Biochemist: Which surface of the target, the HTH-type transcriptional regulator CymR from Bacillota, does this 74-residue minibinder cover?

The target sequence is MKISTKGRYGLMLMVDLAAGDGKTPTSLKTVAERQSLSEHYLEQLIAPLRNAGLVKSIRGAYGGYILARPKTEITVKDIILTLEGPLTLVDQDVEDGLDELWDRLRQAILSVMESVTLQDLVDMKHRSEGTYMFYI

The starting binder is SENFFDEIYERYQDQMTEADKAEFNRLYQKYLANGGRLTEDDEDAVMAFFAKRPLNVVFDEVEEIFRRYKRAQQ

Structural biologist: It covers two stretches of CymR, Lys2 to Tyr9 and Ser36 to Leu45, using its third and fourth helices and the loop between them. Every structure and binding effect we discuss is computed, with none measured at the bench.

Biochemist: What does the first round, Asp44Tyr in the binder, do?

Structural biologist: It ranks far worse than the start. In helix 3, Asp44 forms a salt bridge with target Lys2, rests against Ser4 and hydrogen-bonds with Thr5. The variant cannot be placed reliably, but a bulky, uncharged ring probably suits this polar spot poorly.

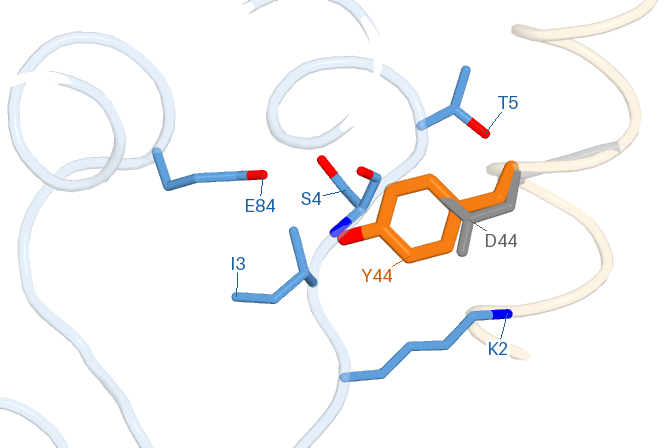
Asp44Tyr laid onto the earlier pose, with the old side chain gray, the new one orange and target residues, including Lys2, Ser4 and Thr5, blue. Only one of the repeated predictions is pictured each time, with dashes for its possible hydrogen bonds; the description keeps to bonds found in a majority of the models.

Biochemist: And Phe59Pro, in helix 4?

Structural biologist: The modelled interaction gets weaker. Proline still lies against target Tyr41 and Gln44 but, lacking an amide hydrogen, loses Phe59's backbone hydrogen bond to Gln44. Binder Met47 and Val57 gain contact with Tyr41, apparently without compensating, while binder Glu63 nears the like-charged target Glu84.

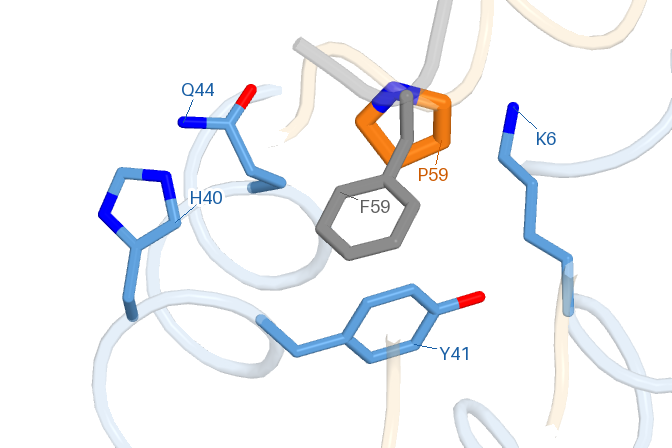
Phe59Pro with target Lys6, His40, Tyr41 and Gln44.

Biochemist: What about Phe59His?

Structural biologist: It ranks worse than the start, and its placement is uncertain. The smaller, more polar ring may be a poor substitute for phenylalanine against target Tyr41 and Gln44.

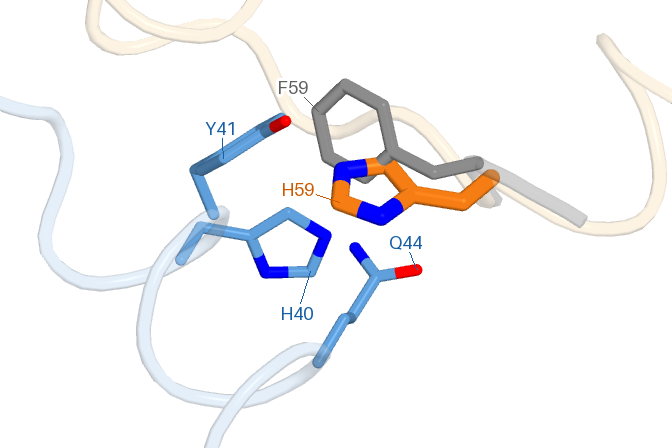
Phe59His with target His40, Tyr41 and Gln44.

Biochemist: How does Ala51Met + Arg53Asn fare?

Structural biologist: It is predicted to be strongly deleterious, with no dependable binding geometry. Ala51 in helix 3 nestles against target Tyr9 and Tyr41 and shares a backbone hydrogen bond with Ser38, which the binder's loop residue Arg53 only grazes. Methionine may be too large, though either change could be responsible.

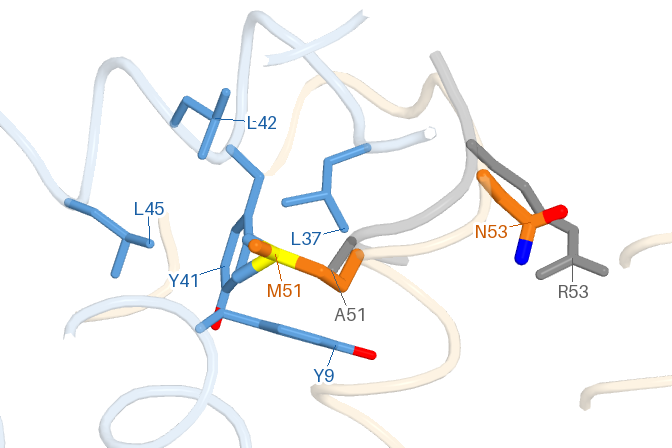
Ala51Met + Arg53Asn with target Tyr9, Leu37 and Tyr41.

Biochemist: And Val57Gln, in the loop?

Structural biologist: This is expected to be a much weaker binder. Val57 hydrogen-bonds through its backbone to target His40 and Gln44. Glutamine could do likewise, so those bonds don't explain the loss. The variant's position is unresolved; perhaps valine helps shape the loop.

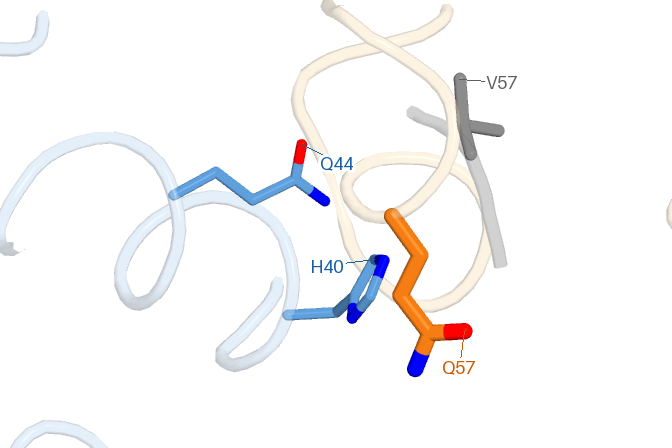
Val57Gln laid onto the earlier pose, beside target His40 and Gln44.

Biochemist: What happens with Ala51Gly?

Structural biologist: It is expected to hurt, so the start remains the best design so far. No clear arrangement emerges, but glycine removes the methyl group facing target Tyr9 and Tyr41 and may loosen the helix.

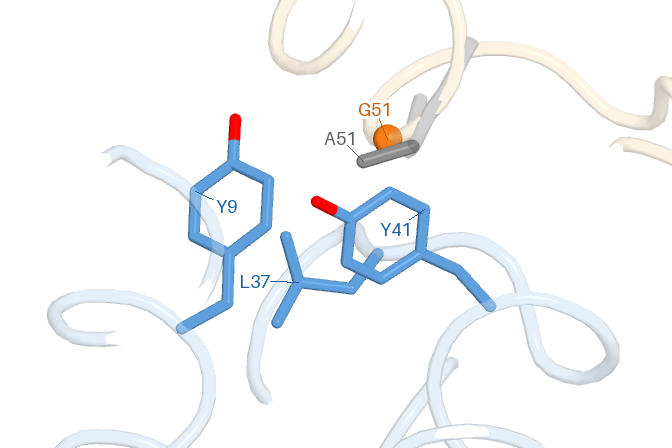
Ala51Gly with target Tyr9, Leu37 and Tyr41.

Biochemist: And Ala48Asp + Val58Thr?

Structural biologist: The pair ranks better and is carried forward. Ala48 in helix 3 only brushes target Thr5 and Tyr9, whereas aspartate hydrogen-bonds to Tyr9. Binder loop position 58 stays in marginal contact with target Gln44. The new bond is a plausible cause, but neither change is tried alone.

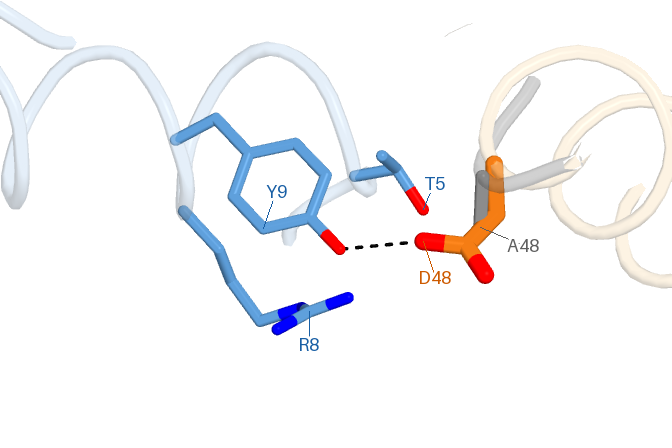
Ala48Asp with target Thr5, Arg8 and Tyr9.

Biochemist: On that design, what does Lys52Ser + Leu55Val do?

Structural biologist: It is predicted to be neutral and is not kept. Before and after, binder position 52 skims target Ser36 and Leu37, and position 55 skims target His40. Binder Phe59 gains contact with target Lys6, while binder Asn56 loses its hydrogen bond to His40.

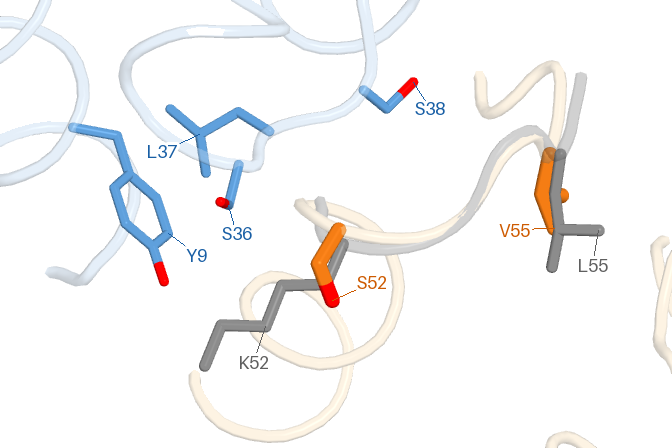
Lys52Ser + Leu55Val with target Tyr9, Ser36, Leu37 and Ser38.

Biochemist: What about Pro54Leu + Val57Lys, both in the loop?

Structural biologist: The modelled interaction gets much weaker, with no trustworthy placement. Pro54 hardly reaches target Ser38, while Val57 supplies backbone bonds to target His40 and Gln44. Either replacement might disturb the loop's shape.

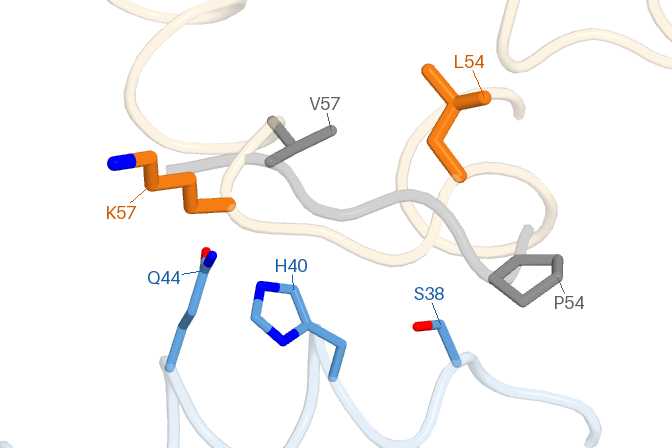
Pro54Leu + Val57Lys with target Ser38, His40 and Gln44.

Biochemist: And Asp44Lys?

Structural biologist: It ranks far worse. In the best design so far, Asp44 sits against target Ser4 and Thr5, hydrogen-bonding to Thr5's backbone and side chain. Lysine's contacts are uncertain, but its positive side chain cannot accept such bonds and may repel target Lys2.

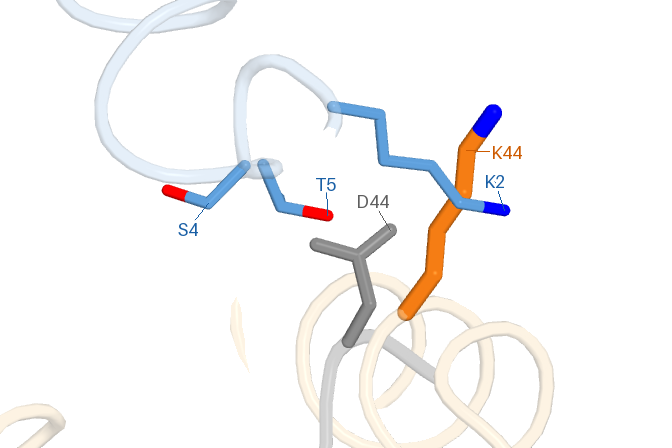
Asp44Lys with target Lys2, Ser4 and Thr5.

Biochemist: How about Lys52Arg, in helix 3?

Structural biologist: It ranks about the same, so lysine stays. Arginine replaces glancing contacts with hydrogen bonds to target Tyr9 and the Ser36 backbone, but approaches target Arg8. Repulsion may cancel the gain.

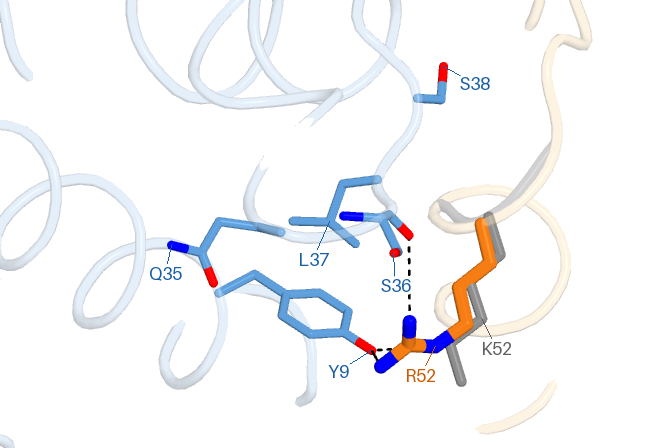
Lys52Arg with target Tyr9, Ser36, Leu37 and Ser38.

Biochemist: What does Glu63Ser do in helix 4?

Structural biologist: The predicted effect is neutral, and glutamate stays. The salt bridge to target Lys6 disappears and serine finds no lasting partner, while binder Phe59 gains contact with Lys6. That bridge seems dispensable.

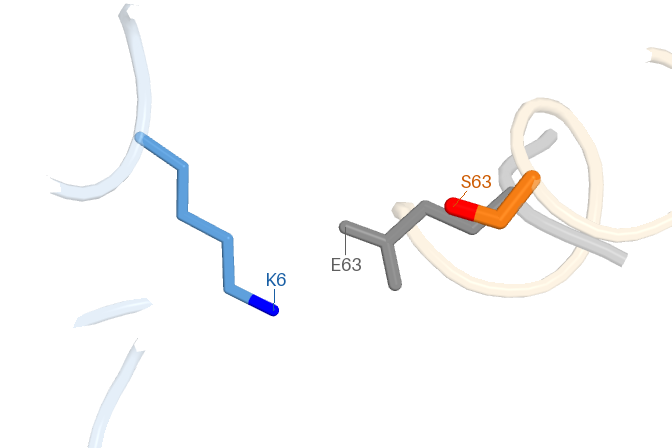
Glu63Ser with target Lys6.

Biochemist: And the round with Asp44Lys + Phe50Asp?

Structural biologist: It is expected to hurt greatly, and no convincing complex emerges. Asp44's side-chain bonds to target Thr5 are given up, along with Phe50's faint contact with target Ser38. Asp44Lys alone already ranks far worse, so this says little about Phe50Asp.

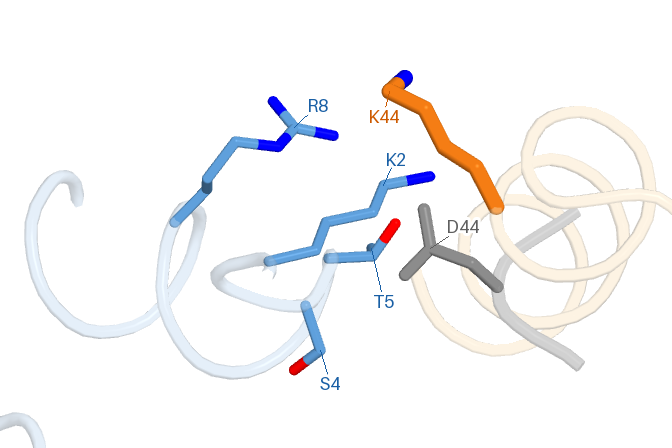
Asp44Lys laid onto the earlier pose, near target Lys2, Ser4, Thr5 and Arg8.

Biochemist: What about Asp48Trp?

Structural biologist: It is predicted to be strongly deleterious. The carboxylate that hydrogen-bonds to target Tyr9 is gone, and the large ring may crowd that spot, although the variant cannot be positioned with confidence.

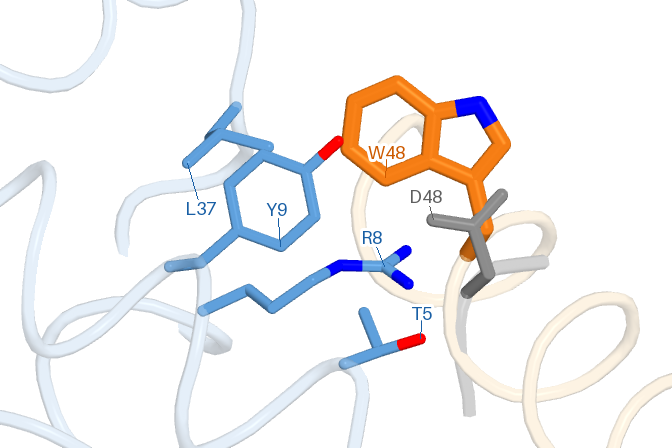
Asp48Trp with target Thr5, Arg8, Tyr9 and Leu37.

Biochemist: How does Phe50Ala, in helix 3, fare?

Structural biologist: It is expected to help and is kept. Phenylalanine grazes target Ser38; alanine grazes Ser38 and Tyr41. Binder Phe59 gains contact with target Lys6, and binder Asn56 loses its bond to target His40. Both shifts also occur in a neutral round, so the contacts don't readily explain the gain.

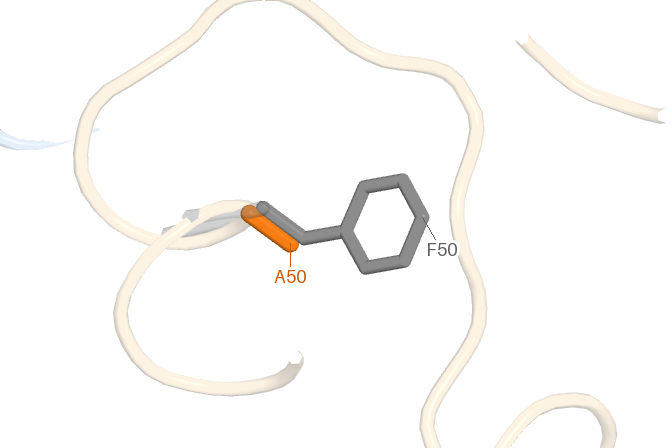
Phe50Ala, with no target residue close enough to draw.

Biochemist: And Tyr28Lys, in helix 2?

Structural biologist: It ranks better and joins the best design so far. Neither residue has a steady contact with the target, so the interface offers no explanation.

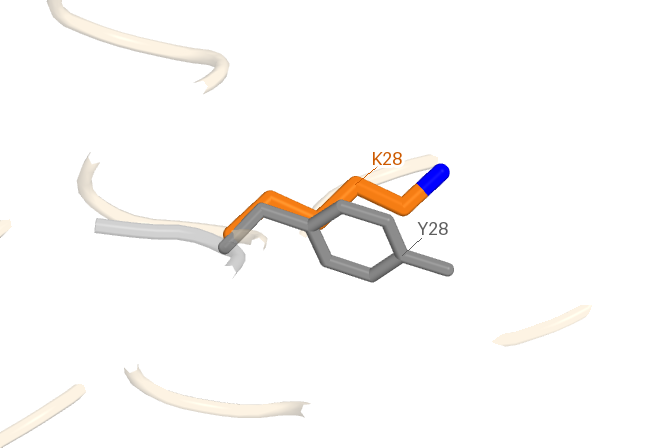
Tyr28Lys, with no target residue within drawing range.

Biochemist: What does Ile65Thr do in helix 4?

Structural biologist: It is predicted to be beneficial and is carried forward. Neither isoleucine nor threonine engages the target consistently, so the effect may be indirect, perhaps through the binder's own fold.

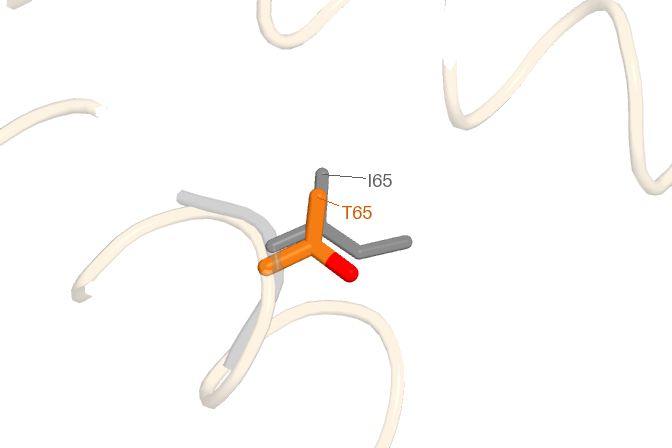
Ile65Thr, with no target residue near enough to show.

Biochemist: And Asp44Leu + Thr58Leu?

Structural biologist: That is expected to be a much weaker binder, with no reliable placement. Leucine cannot reproduce Asp44's side-chain hydrogen bonds to target Thr5, while Thr58 only brushes target His40 and Gln44. Earlier rounds point toward position 44, but this pair doesn't separate the effects.

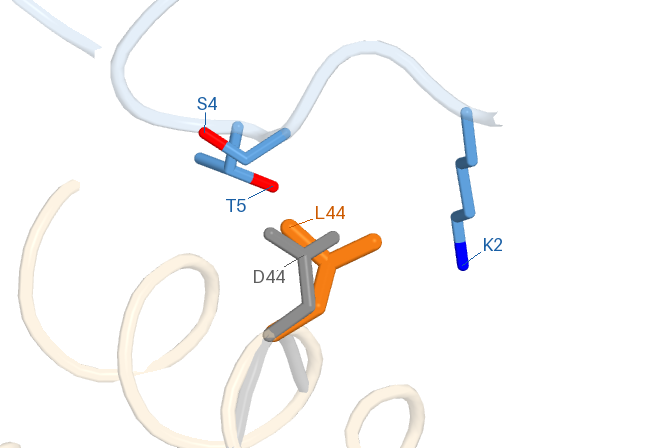
Asp44Leu laid onto the earlier pose, near target Lys2, Ser4 and Thr5.

Biochemist: Which design is best overall?

Structural biologist: The one carrying Tyr28Lys + Ala48Asp + Phe50Ala + Val58Thr + Ile65Thr. It ranks far better than the start, and its predicted interface is confident.

Its sequence is SENFFDEIYERYQDQMTEADKAEFNRLKQKYLANGGRLTEDDEDAVMDFAAKRPLNVTFDEVEETFRRYKRAQQ

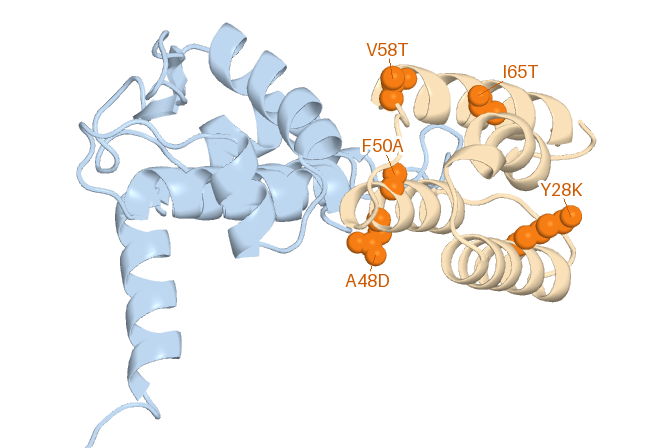
The final complex, with the target pale blue, the binder pale orange and side chains that differ from the start as orange spheres.

Biochemist: So what does this target want from a binder?

Structural biologist: The predictions favor short acidic side chains along binder helix 3: Asp41 pairing with target Lys2, Asp44 hydrogen-bonding to target Thr5, and Asp48 bonding to target Tyr9 and, in the final design, Arg8. They favor a small Ala51 against target Tyr9 and Tyr41, Val57 presenting its backbone to target His40 and Gln44, and a hydrophobic, aromatic Phe59 against target Lys6, Tyr41, Gln44 and Leu45. Outside those main contacts, they prefer binder Lys28, Ala50 and Thr65, for unclear reasons.

They disfavor bulky or positive residues at binder position 44, tryptophan at 48, glycine at 51, long polar side chains at 57, and proline or histidine at 59.